A nanobody against a Thermoflavifilum UPF0102 protein

The target is SAMN05660895_0294, a UPF0102 family protein from Thermoflavifilum, or possibly one domain of it. The site takes in a helical face, the neighbouring strand and loops, and the C-terminal tail.

Target sequence: MAVHHQTGKEGEMLARQYLEKLGFEILHQNWRDEHREIDIIARKDKLLVFVEVKTRRGYRGGWPEYAIHAKKEADLLTAAQHYLEENPFEGEVRFDVIAIVFDARQQPHVHHIPDALQ

Starting nanobody, 116 residues: QVQLQESGGGLVQAGGSLRLSCAASGNIFSRDIMGWYRQAPGKEREFVAGIGSTYAIYADSVKGRFTISRDNAKNTVYLQMNSLKPEDTAVYYCAALISRLAKFYWGQGTQVTVSS

Backbone model:
Amino acid sequence: MAVHHQTGKEGEMLARQYLEKLGFEILHQNWRDEHREIDIIARKDKLLVFVEVKTRRGYRGGWPEYAIHAKKEADLLTAAQHYLEENPFEGEVRFDVIAIVFDARQQPHVHHIPDALQ
Amino acid sequence: QVQLQESGGGLVQAGGSLRLSCAASGNIFSRDIMGWYRQAPGKEREFVAGIGSTYAIYADSVKGRFTISRDNAKNTVYLQMNSLKPEDTAVYYCAALISRLAKFYWGQGTQVTVSS
Repeated sequence: MAVHHQTGKEGEMLARQYLEKLGFEILHQNWRDEHREIDIIARKDKLLVFVEVKTRRGYRGGWPEYAIHAKKEADLLTAAQHYLEENPFEGEVRFDVIAIVFDARQQPHVHHIPDALQ
Repeated sequence: QVQLQESGGGLVQAGGSLRLSCAASGNIFSRDIMGWYRQAPGKEREFVAGIGSTYAIYADSVKGRFTISRDNAKNTVYLQMNSLKPEDTAVYYCAALISRLAKFYWGQGTQVTVSS
């Protein structure tokens, strides 16, 4: 089993499982648009959701890439625009964040922020 | 349906300023994202700035020089462009992402030309 960076891969797997438990169908993971990437694209009924997965361990120092509102929002919006151009969808679109936080005992906690790009 | 119409483009000297406006017809709500893209000849259309209900997003190349703002009462979004450079020369397109329709709408574009 090849686990590249255990934290990021664990976080994405947990986010996928969380969405599946809520009844979402996972359409894509790590969908690429040039240098841009959408972590998860999922649907439920007439709702299409673009999901950014953030993973953090209990130690807070030295991980600025956990910033939720940085430049990645512009890339996410641009990638979503290209996706919708190629894949028209009859329904509603939403941008969500799923944050996976591992506590000191390495137990994951899932925090779902629906409609995060408001 | 949503229709977008840009205005305010033109020719300006480097270092100058322009203000673009985009009037929308149709129902646009505060949660819908409005914004500006631009396209220089021979290049792909690129993101410039976007604005939702509570915050704005800027491309790195325009941050600090451009300001996006929104007047929901007039159904209009603005792009104030200061300290313009020749590399800002492009056709500027207004865009709206209408969340309830999962669709981007585009204006016709307005030419901005920045001379040395």

Numbering runs sequentially along each chain, without an antibody scheme. All structures and binding effects here are computed, not measured, and may be mistaken.

At the start, the nanobody's CDR3 lies along the target's Gly91 to Phe95, CDR2 meets Glu73 and the tail at Leu117 and Gln118, and CDR1 reaches Leu77 and Asp115. Each step changes the baseline, the best design so far.

When it comes to Ile33Arg in CDR1, predicted binding gets worse. Ile33 rests against the target's Leu77, whereas the arginine lies against Leu117 and hydrogen-bonds to its backbone. The binder's Arg31 also loses its salt bridge to Asp115. The new contacts apparently do not repay these losses, and isoleucine stays.

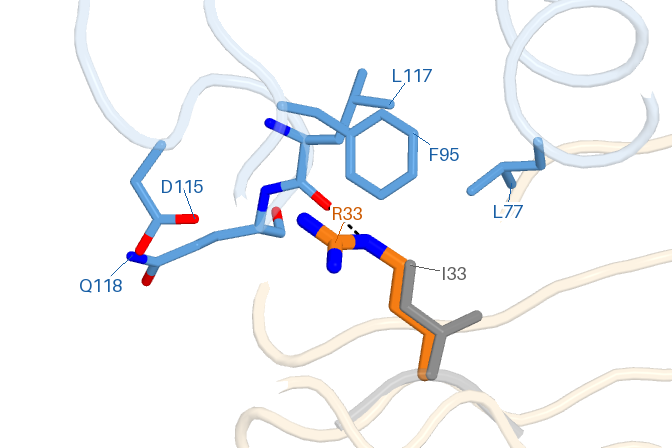
Ile33Arg near the target's Leu77, Asp115 and Leu117, with the old side chain gray, the new one orange and target residues blue. Dashes in these pictures mark polar contacts in a single prediction; the discussion ignores those that don't recur across predictions.

As a result of Leu101Glu in CDR3, predicted affinity is gained. Either side chain only grazes the target's Phe89 and Gly91, so the contacts do not explain why. Glutamate may simply suit an exposed position better. This becomes the baseline.

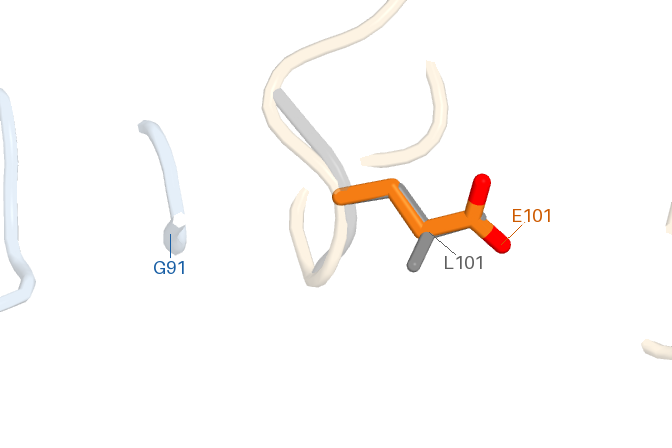
Leu101Glu beside the target's Gly91.

In this binder, Ala102Pro in CDR3 sharply reduces predicted binding. Ala102 nestles against the target's Phe89 and Val93 and makes a main-chain hydrogen bond with Gly91, but the variant has no reliable docked structure. Proline lacks an amide hydrogen and restricts the backbone, and either could disrupt that pairing.

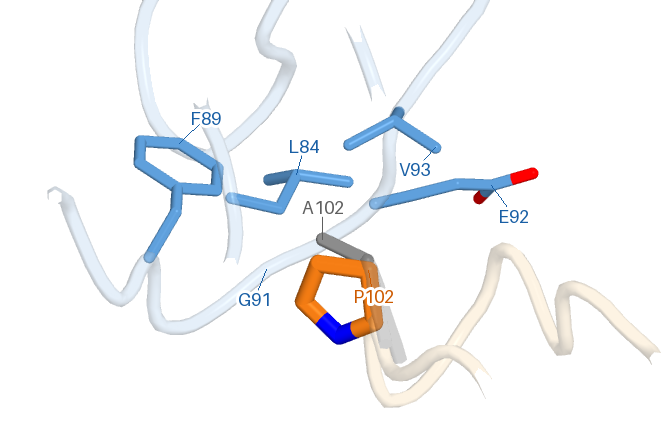
Ala102Pro with the target's Phe89, Gly91 and Val93.

With Ser99Asp, also in CDR3, predicted binding gets much worse. Ser99 pairs backbone to backbone with the target's Val93, and with aspartate no convincing complex emerges. A carboxylate is probably costly to bury beside a hydrophobic strand residue, particularly with the acidic Glu92 nearby.

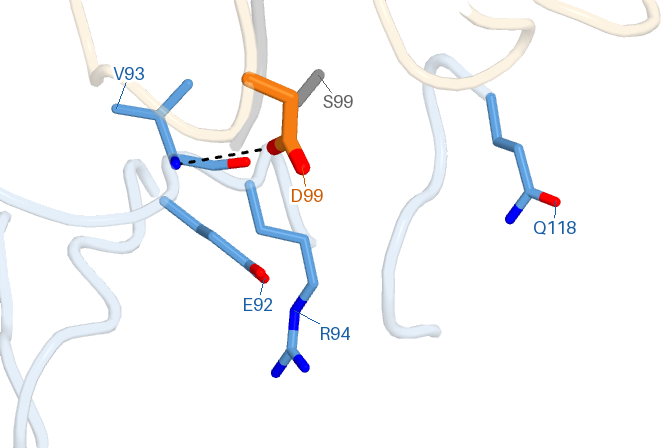
Ser99Asp beside the target's Glu92, Val93 and Arg94.

Arg31Tyr in CDR1 brings a large loss of predicted affinity. In the baseline, Arg31 forms salt bridges with the target's Glu92 and Asp115. Tyrosine leans on Gln118 instead, and a neutral ring seems a poor substitute for a cation between acidic groups.

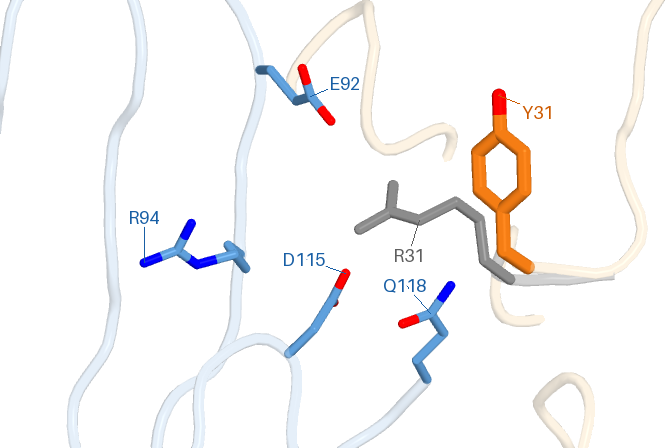
Arg31Tyr among the target's Glu92, Asp115 and Gln118.

Arg31Leu greatly reduces predicted binding. Leucine gives up the same salt bridges and only brushes the target's Gln118. With aromatic and aliphatic replacements both faring badly, the arginine's charge and reach look like what matters, and it stays.

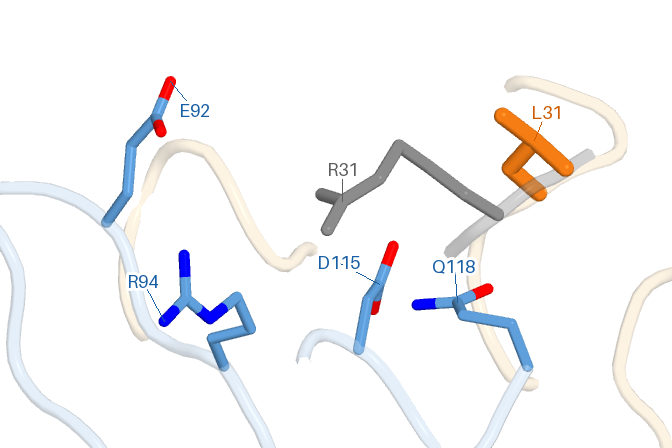
Arg31Leu among the target's Glu92, Asp115 and Gln118.

As for Tyr55Phe in CDR2, predicted binding stays about where it was. Phenylalanine keeps the tyrosine's contact with the target's Leu117 and adds Gln118, while the framework's Trp106 gains a hydrogen bond to Glu85. The hydroxyl appears dispensable, but removing it brings no clear benefit and the baseline is unchanged.

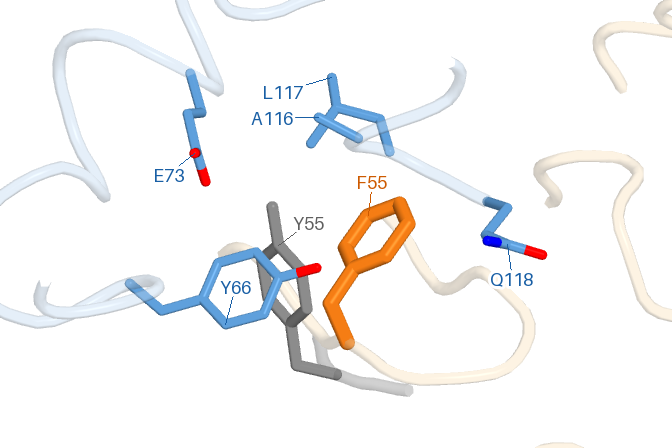
Tyr55Phe near the target's Glu73, Leu117 and Gln118.

When Arg31Leu, Ile33Glu, Ser53Phe and Ser99Glu come together, much predicted affinity is lost. No dependable binding mode remains. The set removes Arg31's salt bridges, puts acids by the target's Leu77 and Val93, and adds bulk where CDR2's Ser53 skims Gln118. Arg31Leu is damaging by itself, so the share of the others is unknown.

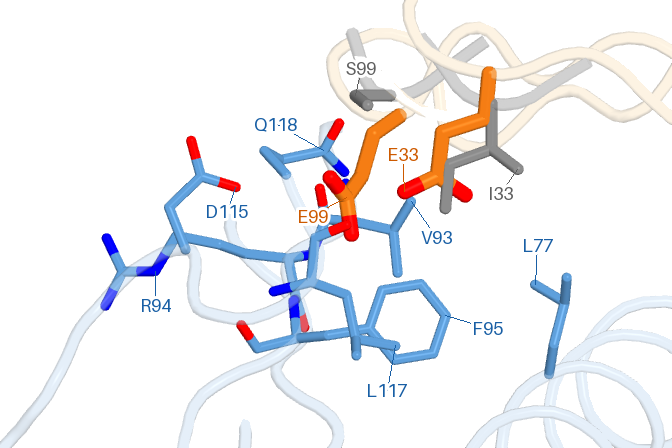
Ser99Glu and Ile33Glu laid onto the earlier design's pose, near the target's Leu77, Val93 and Phe95.

Ser99Leu, Glu101Leu, Ala102Gln and Phe104Leu, all in CDR3, together reduce predicted binding severely. The variant cannot be placed with confidence. It undoes the earlier gain at 101, enlarges the alanine next to the target's Phe89 and Val93, and removes the ring lying on Gln81 and Leu84. No one change can be singled out.

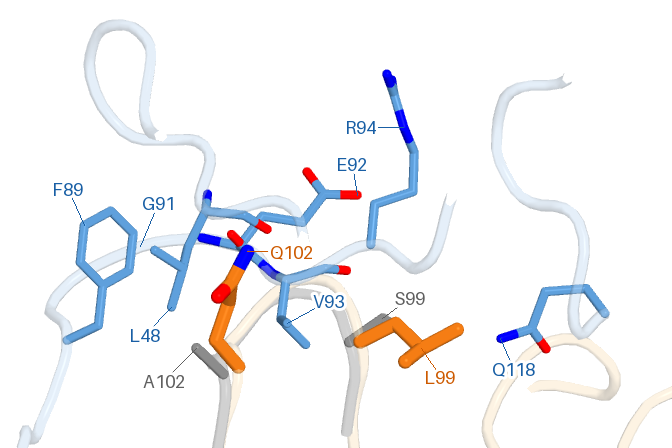
Ala102Gln and Ser99Leu laid onto the earlier design's pose, along the target's Phe89, Gly91 and Val93.

With Thr54Leu in CDR2, predicted binding remains much the same. Threonine hydrogen-bonds to the backbone of the target's Gln118, and leucine bonds to it through its own main chain while resting against it. The tail seems to be held either way, and Thr54 is kept.

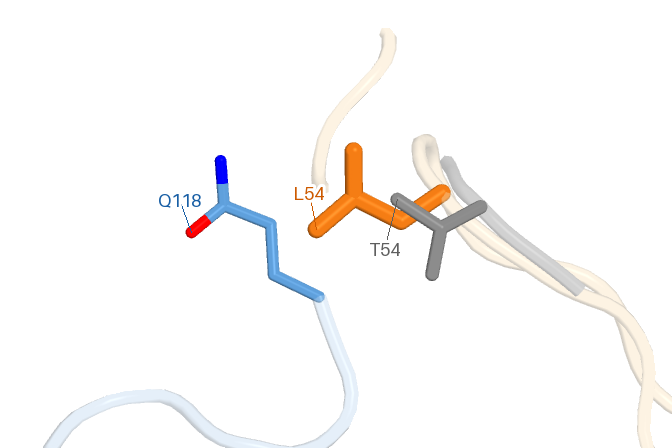
Thr54Leu beside the target's Gln118.

As a result of Leu97Phe in CDR3, predicted affinity is lost. Leu97 sits on the target's Val93 and Phe95, and the ring keeps both and reaches Leu84. In the framework, Tyr37 gains a hydrogen bond to Thr78 and Arg45 a salt bridge to Glu85. These additions do not account for a loss, though the larger ring may be forcing a less comfortable fit.

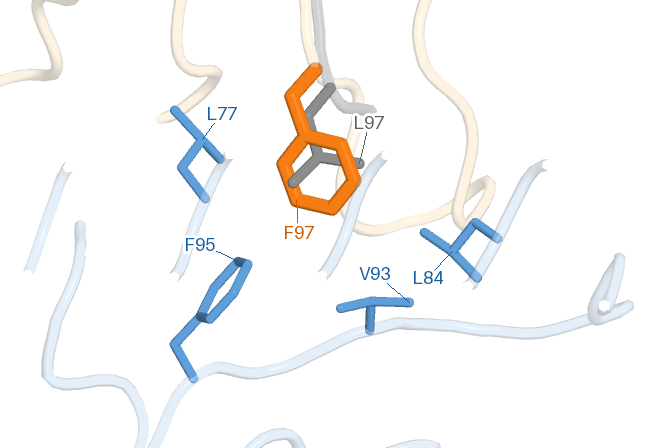
Leu97Phe among the target's Leu77, Leu84, Val93 and Phe95.

The combination of Arg31Gln, Ile33Val, Glu101Gln and Phe104Val strongly reduces predicted binding. No credible complex is found. The charges at 31 and 101 disappear, and the side chains facing the target's Leu77, Gln81 and Leu84 shrink. Losing Arg31 might be enough, but this step cannot separate the effects.

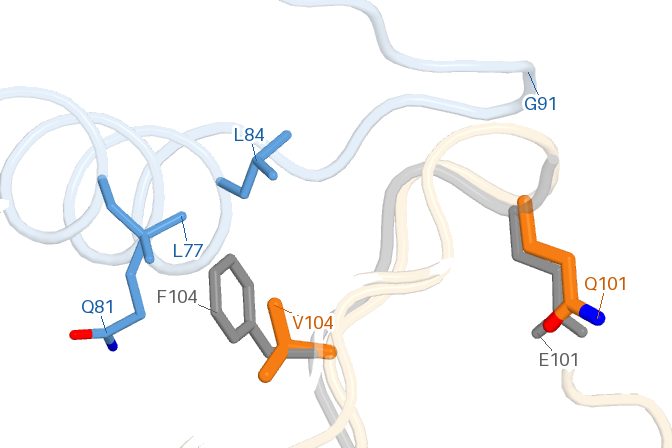
Phe104Val and Glu101Gln laid onto the earlier design's pose, near the target's Gln81, Leu84 and Gly91.

When it comes to Leu97Trp, predicted binding gets far worse. Leucine's contact with the target's Val93 and Phe95 gives way to no trustworthy placement at all. The decline from leucine through phenylalanine to tryptophan suggests a hydrophobic recess of limited size, and Leu97 stays.

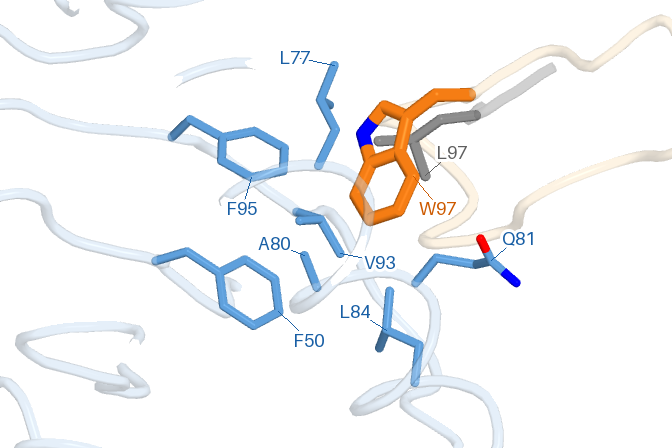
Leu97Trp surrounded by the target's Leu77, Leu84, Val93 and Phe95.

Through Ile57Leu in CDR2, predicted affinity is neither clearly gained nor lost. Contact slides along the target's helix from Glu73 and Ala74 to Ala70 and Glu73. The binder's Ile33 also reaches Phe95, and Thr54 pairs its main chain with Gln118. This surface seems to accept either isomer, and isoleucine is retained.

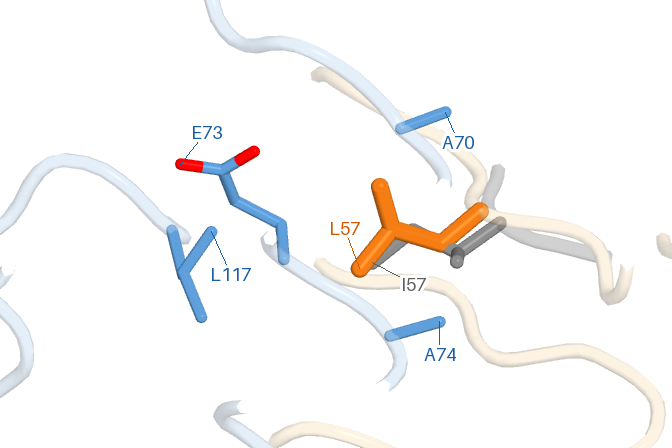
Ile57Leu against the target's Ala70, Glu73 and Ala74.

In this binder, Ser99Phe boosts predicted binding. The backbone bond to the target's Val93 survives, and the ring now covers Val93 and Phe95. Elsewhere, the binder's Leu97 loses touch with Val93 and Trp106 hydrogen-bonds to Glu85. Burying this nonpolar patch probably supplies the gain, which also fits the poor showing of aspartate. Phe99 joins Glu101 in the baseline.

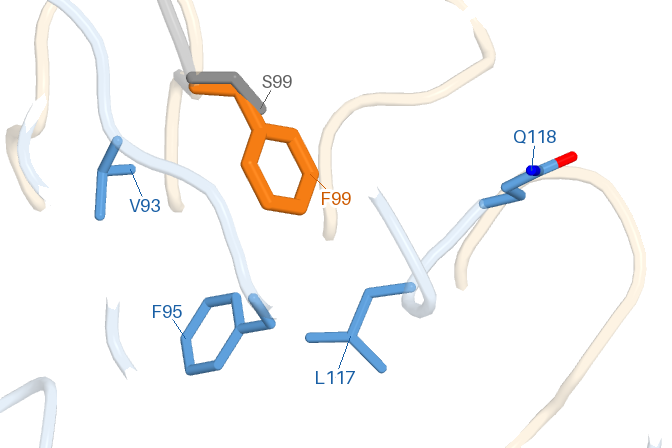
Ser99Phe beside the target's Val93 and Phe95.

With Tyr55Ser, Phe99Asn, Arg100Leu and Ala102Met together, predicted binding gets much worse. The complex is no longer confidently modelled. The set removes the rings on the target's Gln118 and Phe95, replaces the arginine lying against Glu92, and enlarges the alanine beside Phe89. Any of these could contribute.

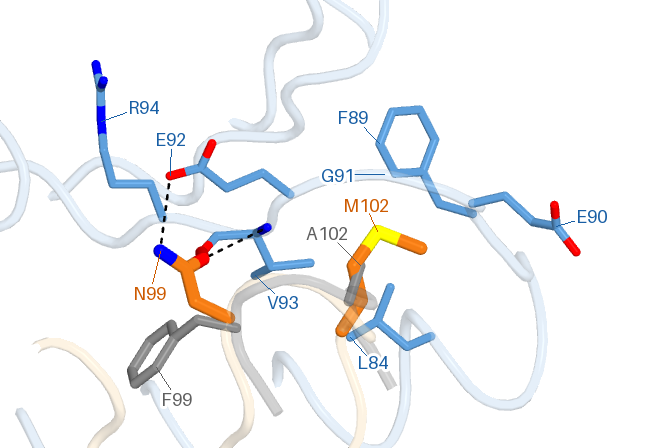
Ala102Met and Phe99Asn along the target's Phe89, Gly91, Glu92 and Val93.

As a result of Ile33Arg, Met34Phe, Tyr55Arg and Phe99Leu together, predicted affinity is gained. Arg33 forms a salt bridge with the target's Glu73 and lies against both Leu77 and Leu117. Where tyrosine only rested on Gln118, Arg55 keeps that contact, pairs with its main chain, forms a salt bridge to Glu73 and hydrogen-bonds to the backbone of Ile68. Leu99 still holds Val93 by backbone and side chain but gives up Phe95, and CDR1's residue 34 has no lasting target contact before or after. The binder's Ser53 and Thr54 gain main-chain bonds to Gln118, and Ile57 reaches Ala70.

Engaging Glu73 is a plausible source of the gain, though no change is isolated. Ile33Arg was unfavorable alone, when it missed Glu73, left Leu77 and cost Arg31 its salt bridge, so its value probably depends on its neighbours. All four changes are kept.

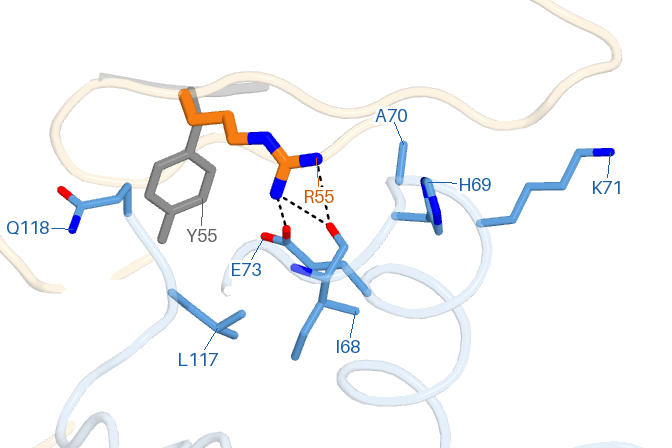
Tyr55Arg near the target's Ile68, Glu73 and Gln118.

This design is the best overall, with a confidently modelled interface and predicted binding far better than at the start. It carries Ile33Arg, Met34Phe, Tyr55Arg, Ser99Leu and Leu101Glu.

Final nanobody: QVQLQESGGGLVQAGGSLRLSCAASGNIFSRDRFGWYRQAPGKEREFVAGIGSTRAIYADSVKGRFTISRDNAKNTVYLQMNSLKPEDTAVYYCAALILREAKFYWGQGTQVTVSS

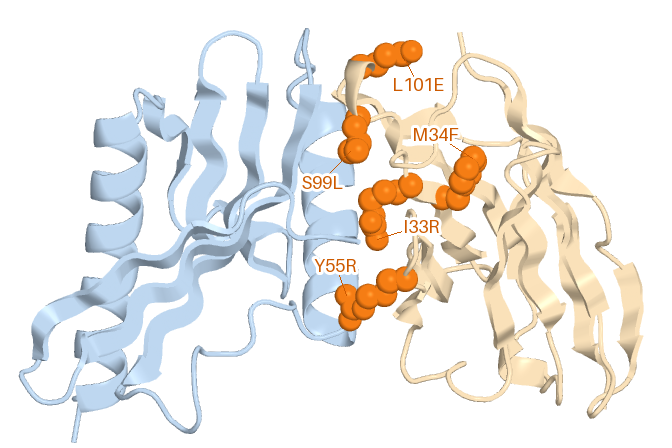
The whole final complex, target pale blue and binder pale orange, with side chains that differ from the start as orange spheres.

For this target, the predictions favor a CDR3 whose backbone pairs with Gly91 and Val93, flanked by positive charges that meet the target's acids. On the binder, that means arginine at 31 for Asp115 and, at least in combination, arginines at 33 and 55 for Glu73. They favor leucine at 97 and a hydrophobic residue at 99 over the Val93 and Phe95 patch, and glutamate over leucine at the peripheral 101. Alanine at 102 and phenylalanine at 104, against Gln81 and Leu84, are best kept, although 104 is only varied alongside other changes. Positions 54 and 57 allow some latitude while CDR2 holds the tail and helix. The predictions argue against a neutral residue at 31, aromatic bulk at 97, an acid at 99 and proline at 102.